# Designing a minibinder for a four-helix bundle copper-binding protein

A lone cysteine, in the company of leucines, tyrosines and many charged side chains, marks the site considered here. The target is a four-helix bundle copper-binding protein from Paenibacillus, and the binder is a 94-residue minibinder that meets it with helices 2 and 3.

Target sequence: MSTPQQYHSYIEACVEAMNACNISYISNLKEYDLEKLCDCIRINRDCAEICSFTAQALSQGSIFAAEIAEVCAKACEACIDECQKHPQTHCQECVEACRRCAQMCRELMEMKVPV

Starting binder sequence: SLFTPAEADQILSELIDAFTAAAEEVYAEYGPAAEADPDGPDGPASRLYKEKILDVGAAYLDPFFRLAALFDQEEVFRKNYRRFARAYQSFLDV

Co-folded model of the target and the binder:
């Protein structure tokens, strides 16, 4: 917890994106037009797992925080690119959470964590 | 990977077969009432049937996506996903 206030808002953004991606994943499994949602479902799952990992790494004070944040930002941006194509409310809510998370992760990438 | 393409294909195919069997049970129990619903496809029997199919679909799609990610075999995944999606749609279009 050596830098808890430094990472607090970044951790919150990752958790919120993880939650929104997981909700979108489960909601998409019950959509009527399943064939069009394949790529959205796949990226929802990948992004949620990466955001979860990132939140854990930041909480633990990982010396790899910048590299992990870069992967997380890329995952959120890929999730935005795919999910914004779909009109469902849960897809659009996931896009909004991923935008905030990607922005926060890119800010974190500019920070250097001393070892 | 731990699985060959043939093994991945067999496992995903078995999951589709399990979904189909479960969906056939839903159809046997709820399908006739849905087809006979005097209010048509938006009537209460039709909506209940579709709700049951969506629930069964989600129950088998979740492990399908989890195993497909583990196998990491794109052509096997795409082939079996199309089969799953077509079976799923056919039950919803009753």
């Amino acid at each position: 917890m050596s830098t808890p206030q430094q990472y607090h808002s970044y951790i919150e953004a990752c958790v919120e994106a993880m939650n929104a991606c997981n909700i979108s994943y489960i909601s998409n499994l019950k959509e009527y037009d399943l064939e069009k949602l394949c790529d959205c479902i796949r990226i929802n799952r990948d992004c949620a797992e990466i955001c979860s990992f990132t939140a854990q790494a930041l909480s633990q004070g990982s010396i790899f925080a910048a590299e992990i944040a870069e992967v997380c930002a890329k995952a959120c941006e890929a999730c935005i690119d795919e999910c914004q194509k779909h009109p469902q409310t849960h897809c659009q809510e996931c896009v909004e959470a991923c935008r905030r998370c990607a922005q926060m992760c890119r800010e974190l990438m500019e920070m250097k964590v001393p070892v | 990977s731990l699985f060959t393409p043939a093994e991945a294909d067999q496992i995903l195919s078995e999951l589709i077969d399990a979904f189909t069997a479960a969906a056939e049970e839903v159809y046997a129990e709820y399908g006739p009432a849905a087809e006979a619903d005097p209010d048509g496809p938006d009537g209460p029997a039709s909506r209940l049937y579709k709700e049951k199919i969506l629930d069964v679909g989600a129950a088998y799609l979740d492990p399908f996506f989890r195993l497909a990610a583990l196998f990491d075999q794109e052509e096997v995944f795409r082939k079996n996903y199309r089969r799953f999606a077509r079976a799923y749609q056919s039950f919803l279009d009753v």

Every structure, and every verdict on whether a change helps, harms or preserves binding, comes from computation rather than measurement. Each round makes one or more substitutions in the running best binder and compares the variant with it.

## Round 1: A85S

Binder Ala85, on helix 3, only grazes target Glu35. With serine in its place, the design scores about level with the start, which remains the running best.

Ser85 rests against Glu35. A small hydroxyl seems compatible with this acidic neighbour without adding much.

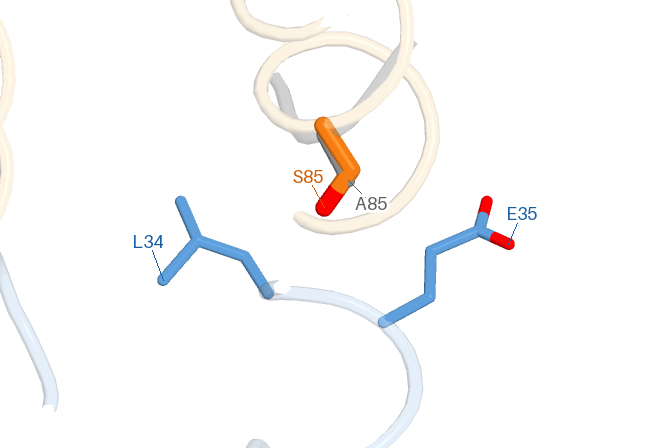
A85S beside target Leu34 and Glu35, with the old side chain in gray, the new one in orange and target residues in blue. These views use one predicted model apiece and draw its polar contacts as dashes; the description keeps to bonds found in a majority of the models.

## Round 2: A58W/F77E/Y81I/Y88Q

Binder Ala58 touches target Leu29 and Lys30, and Phe77 lies against target Cys38 and Arg42. Binder Tyr81 contacts target Leu34 and Cys38 and hydrogen-bonds to the Leu34 backbone, while Tyr88 touches Leu34 and bonds to the backbone of target Glu31.

The variant scores far below the start and is dropped. It has no reliable bound structure, so contacts cannot explain the loss.

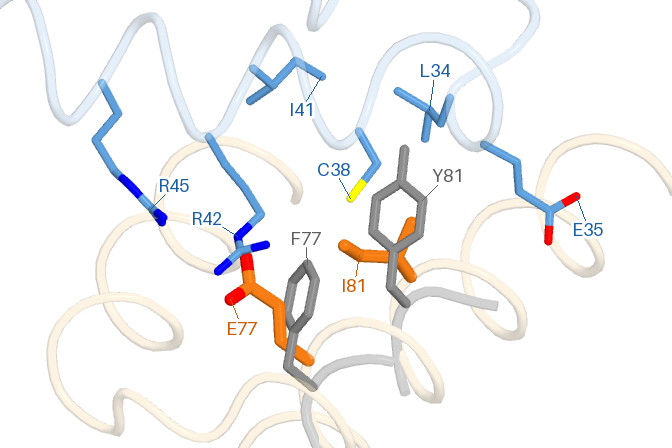
Y81I and F77E with target Leu34, Glu35, Cys38, Ile41, Arg42 and Arg45.

## Round 3: A69D/Y81L/A85S/Y88H

Binder Ala69 and Ala85 just reach target Arg45 and Glu35, respectively. Binder Tyr81 and Tyr88 both lean on target Leu34 and hydrogen-bond to the target backbone. The modelled interaction gets stronger, and all four substitutions enter the running best.

Asp69 forms a salt bridge with Arg45. Leu81 sits against target Glu35 and Cys38, Ser85 against Glu35, and His88 against Leu34. The tyrosines' hydrogen bonds are gone, so this combination evidently manages without them. The new charge pair is a plausible source of the gain, but its effect is not isolated.

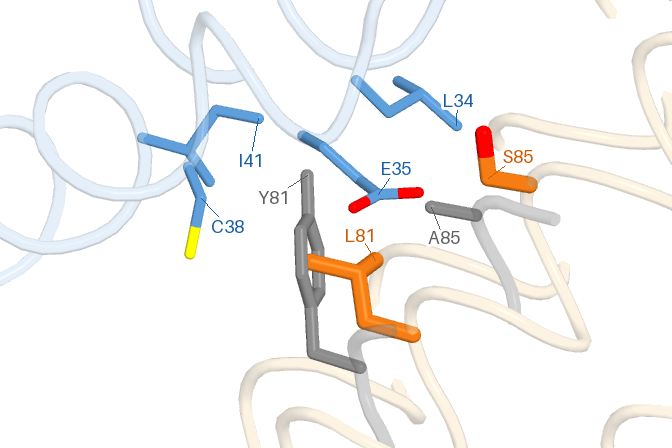
Y81L and A85S with target Leu34, Glu35, Cys38 and Ile41.

## Round 4: D62Y/E74Q/R78F/R82H

Binder Asp62 hydrogen-bonds to target Tyr25, and Glu74 pairs with target Arg42. In the running best, Arg78 bridges to target Asp39 while lying near the like-charged Arg42, and Arg82 touches target Glu35.

This set is predicted to be severely damaging and is discarded. No trustworthy pose emerges, though removing several charged partners from a highly charged interface is a possible cause.

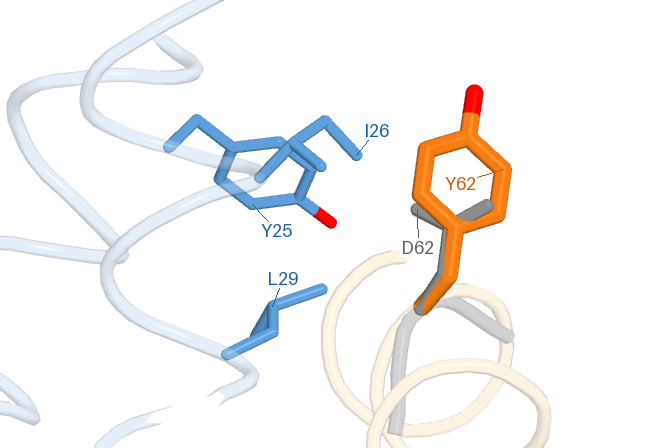
D62Y with target Tyr25, Ile26 and Leu29.

## Round 5: L54Y/D62F/E74D/F77M

On binder helix 2, Leu54 touches target Lys30 and Asp62 bonds to target Tyr25. On helix 3, Glu74 and Phe77 share target Arg42, and Phe77 also covers target Cys38. The modelled interaction gets much weaker, so the running best stands.

Tyr54 reaches target Lys30 and Tyr32, and Phe62 spreads over target Tyr25, Ile26 and Leu29 without the hydrogen bond. Asp74 and Met77 keep their predecessors' partners. Elsewhere, binder Leu81 loses target Glu35, and binder His88 loses target Leu34. The added aromatic contact apparently fails to repay these losses.

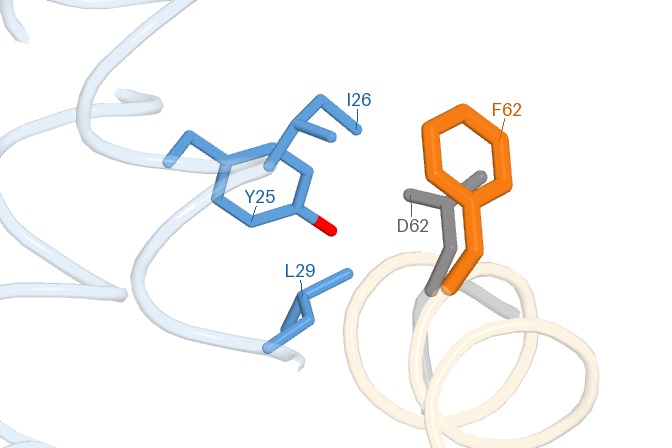
D62F with target Tyr25, Ile26 and Leu29.

## Round 6: A58S/L61H/H88Y/L92T

Binder Ala58 contacts target Leu29 and Lys30, and Leu61 spans target Leu29 and Leu34. His88 also touches Leu34, while Leu92 meets target Tyr32. The variant scores below the running best and is not kept.

Ser58 and Thr92 retain the old partners. His61 adds a hydrogen bond to the Leu29 backbone, and Tyr88 bonds to the backbone of target Glu31, trading Leu34 for Tyr32. Polar groups must shed water to enter an interface, and that cost may outweigh the new bonds on this oily patch.

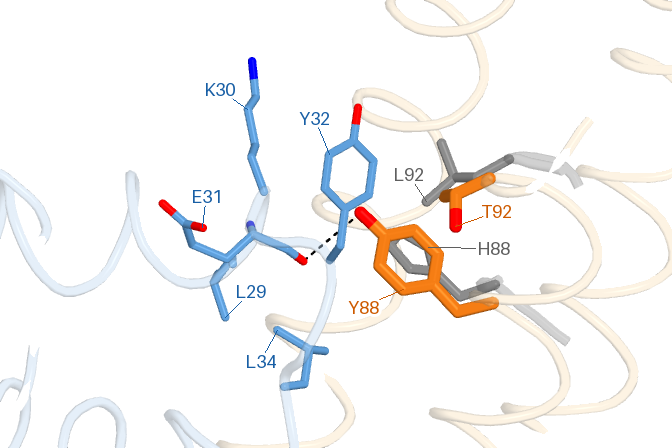
H88Y and L92T with target Leu29, Lys30, Glu31, Tyr32 and Leu34.

## Round 7: E25R

Binder Glu25 sits on helix 1 and has no lasting contact with the target. Reversing its charge is predicted to be advantageous, and E25R joins the running best.

Arg25 makes no lasting contact either. However, binder Gln89 now lies against target Tyr32 and hydrogen-bonds to its backbone, and binder Asp93 gains a hydrogen bond to the same tyrosine. Binder Ser85 eases away from target Glu35. The effect seems indirect, perhaps acting through overall charge or helix positioning, and the contacts do not show how it arises.

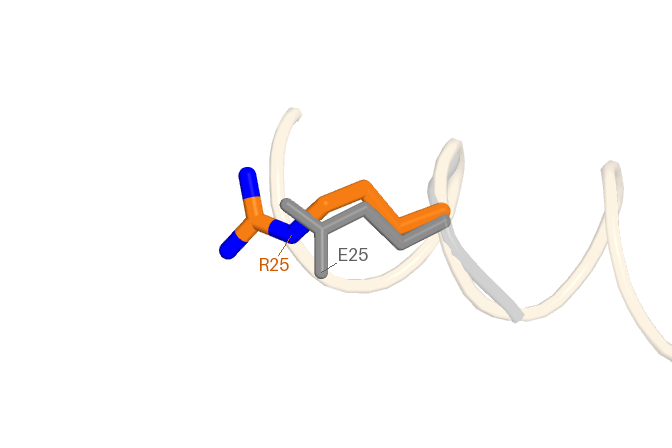
E25R on the binder, with no target residue near enough to draw.

## Round 8: A58E/E74Y/F77Q/Q89W

Binder Ala58 touches target Lys30, Glu74 pairs with target Arg42, Phe77 covers target Cys38 and Arg42, and Gln89 holds target Tyr32. Changing all four leaves the design scoring far below the running best, and none is retained.

The binder cannot be placed with confidence. Losing both the charge and the ring beside Arg42 could matter, but that is conjecture.

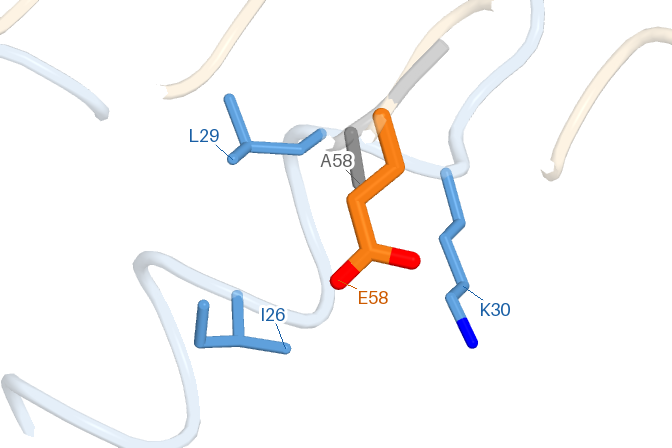
A58E with target Ile26, Leu29 and Lys30.

## Round 9: F77M

The ring of binder Phe77 rests on target Cys38 and Arg42. Methionine is predicted to be tolerated, with no clear gain, so phenylalanine stays.

Met77 touches the same residues. Meanwhile binder Leu81 gains target Leu34, and binder Arg66 loses its packing against target Arg45. A flexible nonpolar chain can apparently cover the cysteine and the arginine about as well as a ring can.

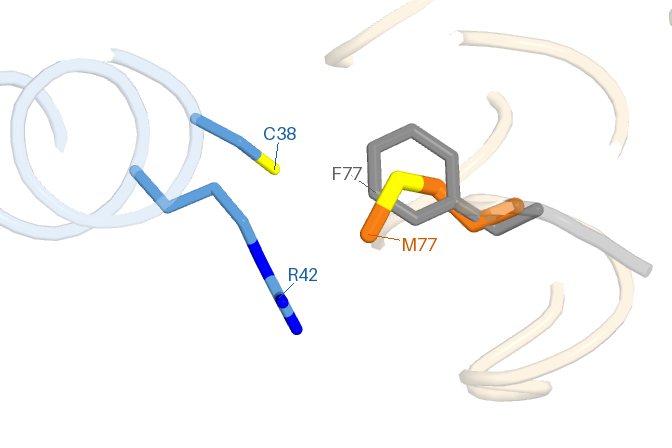
F77M with target Cys38 and Arg42.

## Round 10: F77M/F84I/S85V/S90D

Binder Phe77 contacts target Cys38 and Arg42, and Ser85 brushes target Tyr32, Leu34 and Glu35. Phe84 and Ser90 have no consistent target partner. Together the substitutions make the modelled interaction much weaker, and they are set aside.

Val85 presses on Leu34 and Glu35, Met77 keeps only Arg42, and Ile84 and Asp90 stay off the interface. Losses elsewhere include the salt bridge from binder Arg78 to target Asp39. Since F77M alone is tolerated, suspicion falls on the other changes or the combination, perhaps through crowding at 85 or altered packing within the binder at 84.

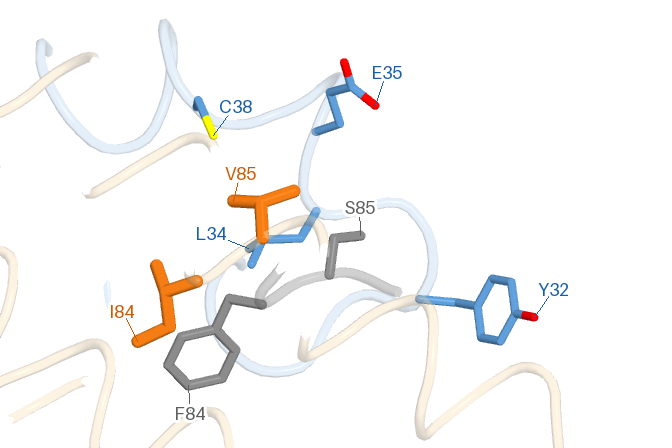
S85V and F84I with target Tyr32, Leu34, Glu35 and Cys38.

## Round 11: L81K

Binder Leu81 lies against target Glu35 and Cys38. The lysine variant scores far below the running best, so leucine remains.

Lys81 forms a salt bridge with Glu35 and still touches Cys38. Yet binder Arg78 loses its bridge to target Asp39, and binder Arg82 leaves Glu35. Another positive charge so near these arginines may displace them. A new salt bridge has to be weighed against what it disturbs.

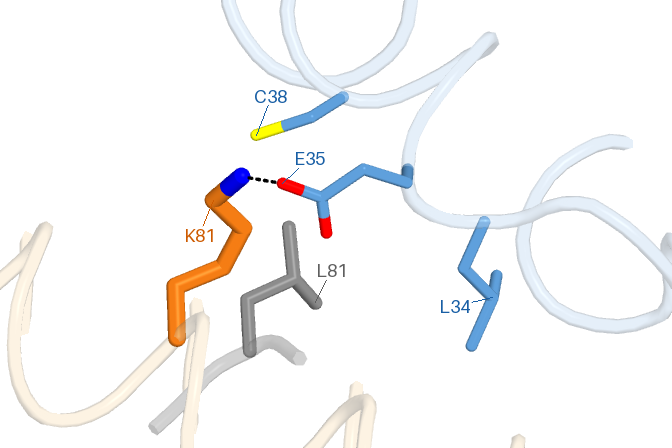
L81K with target Leu34, Glu35 and Cys38.

## Round 12: D69W/F77D/L81F/R86H

Binder Asp69 pairs with target Arg45, close to the like-charged target Asp46. Phe77 covers target Cys38 and Arg42, Leu81 touches target Glu35 and Cys38, and Arg86 skims Glu35. The combination is predicted to be strongly damaging and is not carried forward.

Trp69 hydrogen-bonds to Asp46, Phe81 adds target Leu34, and His86 has no regular partner. Asp77 bridges to Arg42 but leaves Cys38. The salt bridges from binder positions 69, 74 and 78 all disappear, which may explain the decline. Asp77 possibly competes with binder Glu74 for the same arginine.

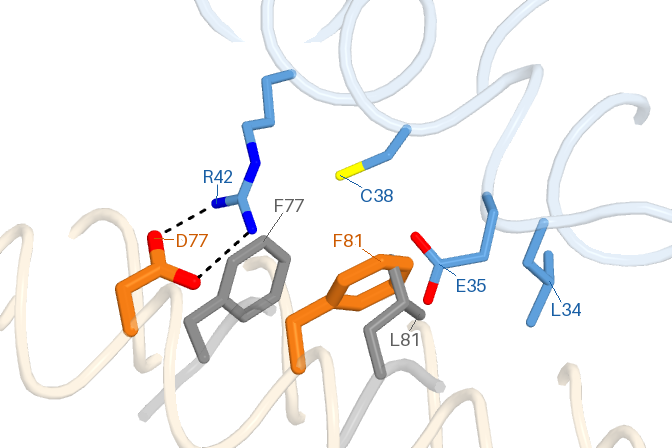
L81F and F77D with target Leu34, Glu35, Cys38 and Arg42.

## Round 13: Q89M

Binder Gln89 lies along target Tyr32, in a loop, and hydrogen-bonds to its backbone. With methionine, the modelled interaction is essentially unchanged, and the running best keeps glutamine.

Met89 touches target Tyr32 and Asp33 without that bond. Its similar length may let packing make up the difference.

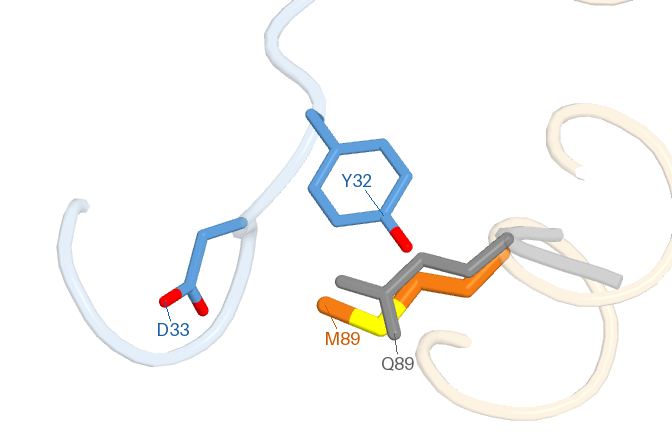
Q89M with target Tyr32 and Asp33.

## Round 14: F65Q/R82Y/S85H/Q89Y

Binder Phe65 reaches across target Leu29, Ile41 and Arg42. Arg82 touches target Glu35, Ser85 grazes target Tyr32, Leu34 and Glu35, and Gln89 bonds to the Tyr32 backbone. The variant scores far below the running best and is dropped.

There is no dependable complex to inspect. Replacing a nonpolar ring with an amide at 65 could be costly, as could extra bulk at 85, but the effects cannot be separated.

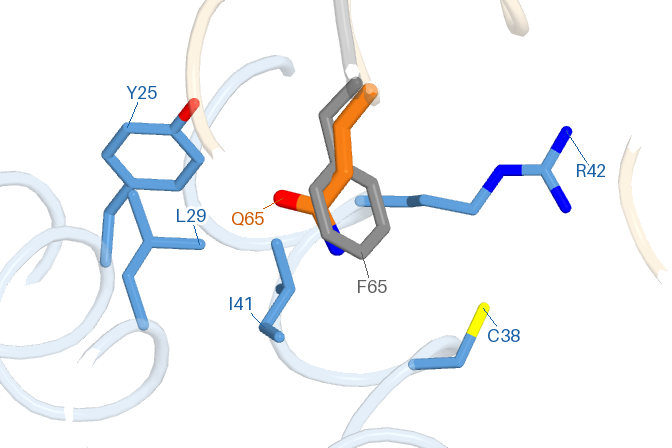
F65Q, with the variant overlaid on the earlier design's pose, beside target Tyr25, Leu29, Cys38, Ile41 and Arg42.

## Round 15: Q89N

This substitution shortens binder Gln89, the backbone partner of target Tyr32, by one methylene while keeping its amide. The modelled interaction gets weaker, and glutamine stays.

Asn89 still touches Tyr32 but makes no hydrogen bond, and binder Leu81 loses target Glu35. Methionine also lacks the bond and is tolerated, so reach seems to matter more here than the amide itself.

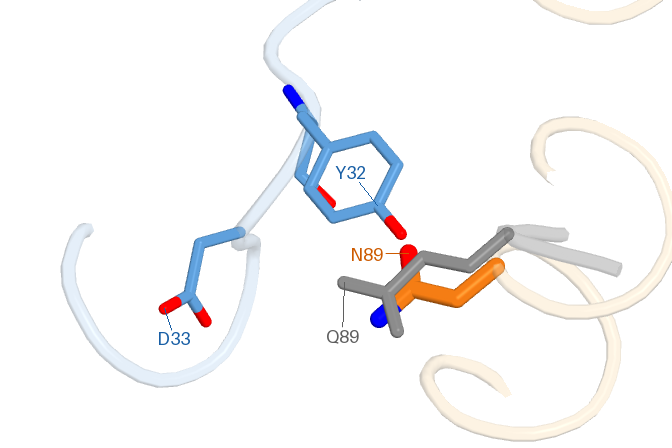
Q89N with target Tyr32 and Asp33.

## Round 16: E74D

Binder Glu74 forms a salt bridge with target Arg42. The shorter acid scores on a par with the running best, which is left as it is.

Asp74 preserves the bridge, suggesting that charge matters more than length. Binder Phe77 loses target Cys38 and Arg42, while binder Phe65 picks up Cys38, perhaps compensating. With E74D and F77M each tolerated alone, the loss in round 5 more likely involves L54Y, D62F or the combination, although that round precedes E25R.

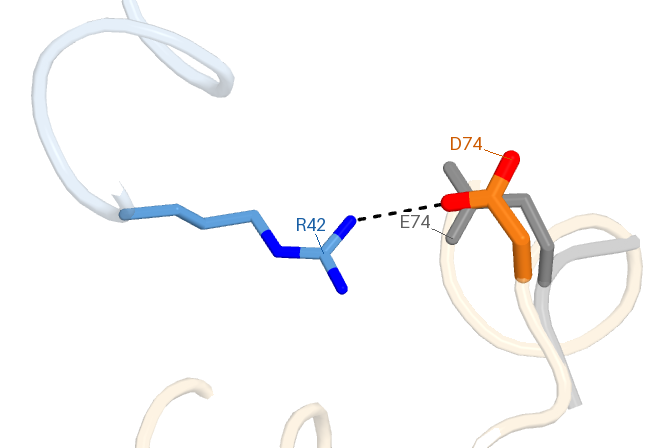
E74D with target Arg42.

## Round 17: D62A/F77E/R86K/D93E

Binder Asp62 and Asp93 hydrogen-bond to target Tyr25 and Tyr32, respectively. Phe77 rests on target Cys38 and Arg42, and Arg86 just reaches target Glu35. These substitutions are predicted to be highly damaging and are discarded.

The bound arrangement is too uncertain to interpret. Every variant with an acid or amide at 77 fares badly, though each also carries other changes.

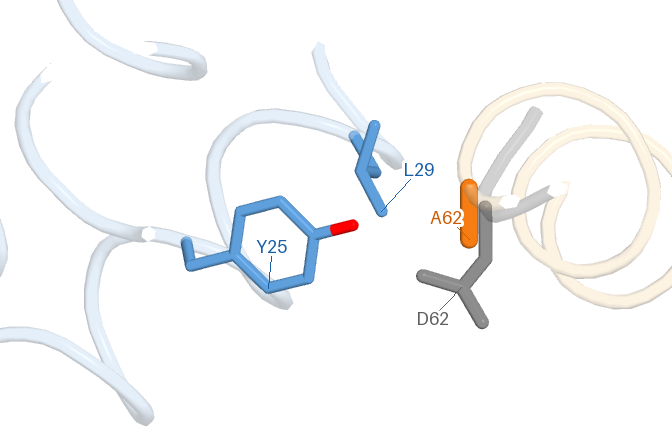
D62A with target Tyr25 and Leu29.

## Round 18: D55R

Binder Asp55, on helix 2, forms a salt bridge with target Lys30. Arginine here makes the modelled interaction much weaker, so aspartate is retained.

Arg55 finds no stable target partner. Across the interface, binder Gln89 loses its contact with target Tyr32, and binder Asp93 loses its hydrogen bond to it. Turning attraction to Lys30 into repulsion probably also unsettles the fit against the neighbouring loop.

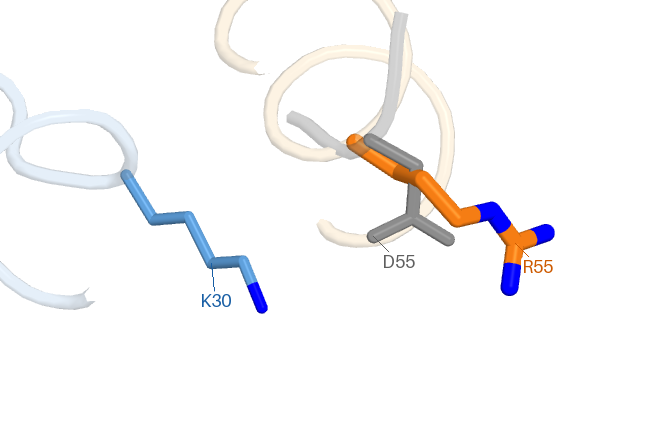
D55R with target Lys30.

## The overall best design

The best design comes from round 7 and carries E25R/A69D/Y81L/A85S/Y88H. It scores far above the start, and its interface is predicted with confidence.

Final binder sequence: SLFTPAEADQILSELIDAFTAAAERVYAEYGPAAEADPDGPDGPASRLYKEKILDVGAAYLDPFFRLADLFDQEEVFRKNLRRFSRAHQSFLDV

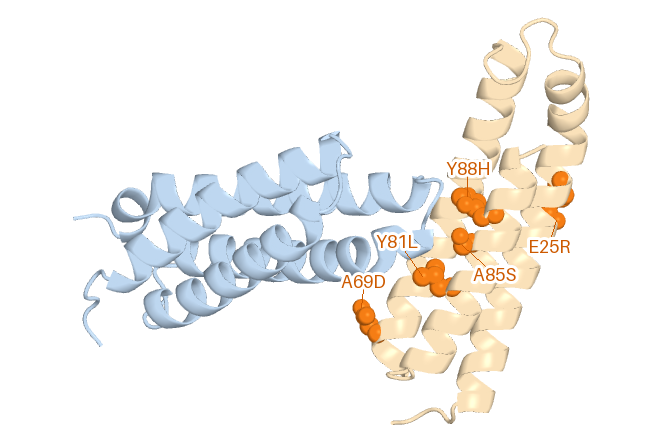
The whole final complex, with the target in pale blue, the binder in pale orange and side chains that differ from the start as orange spheres.

## What this target wants from a binder

The predictions favor a nonpolar centre, with binder Leu61, Phe65, Phe77 and Leu81 covering target Leu29, Leu34, Cys38 and Ile41. Methionine also serves at 77. Small residues at binder positions 58 and 85 appear safest, although larger ones are tried only alongside other substitutions.

Around this centre, they favor complementary charges: binder Asp55 for target Lys30, Asp69 for target Arg45, either acid at 74 for target Arg42, and Arg78 for target Asp39. The evidence is most direct at 55. The best design also meets target Tyr25 with Asp62, target Leu34 with His88, and target Tyr32 with Gln89, Leu92 and Asp93. Position 89 seems to need the reach of glutamine or methionine. Away from the interface, arginine is favored over glutamate at binder position 25.

The predictions argue against arginine at 55, lysine at 81 and asparagine at 89, each tested alone. Combined substitutions also caution against polar residues at 61, 65 or 77 and against replacing Asp62. On this surface, an added hydrogen bond or salt bridge can come with weaker predicted binding when existing partners are lost.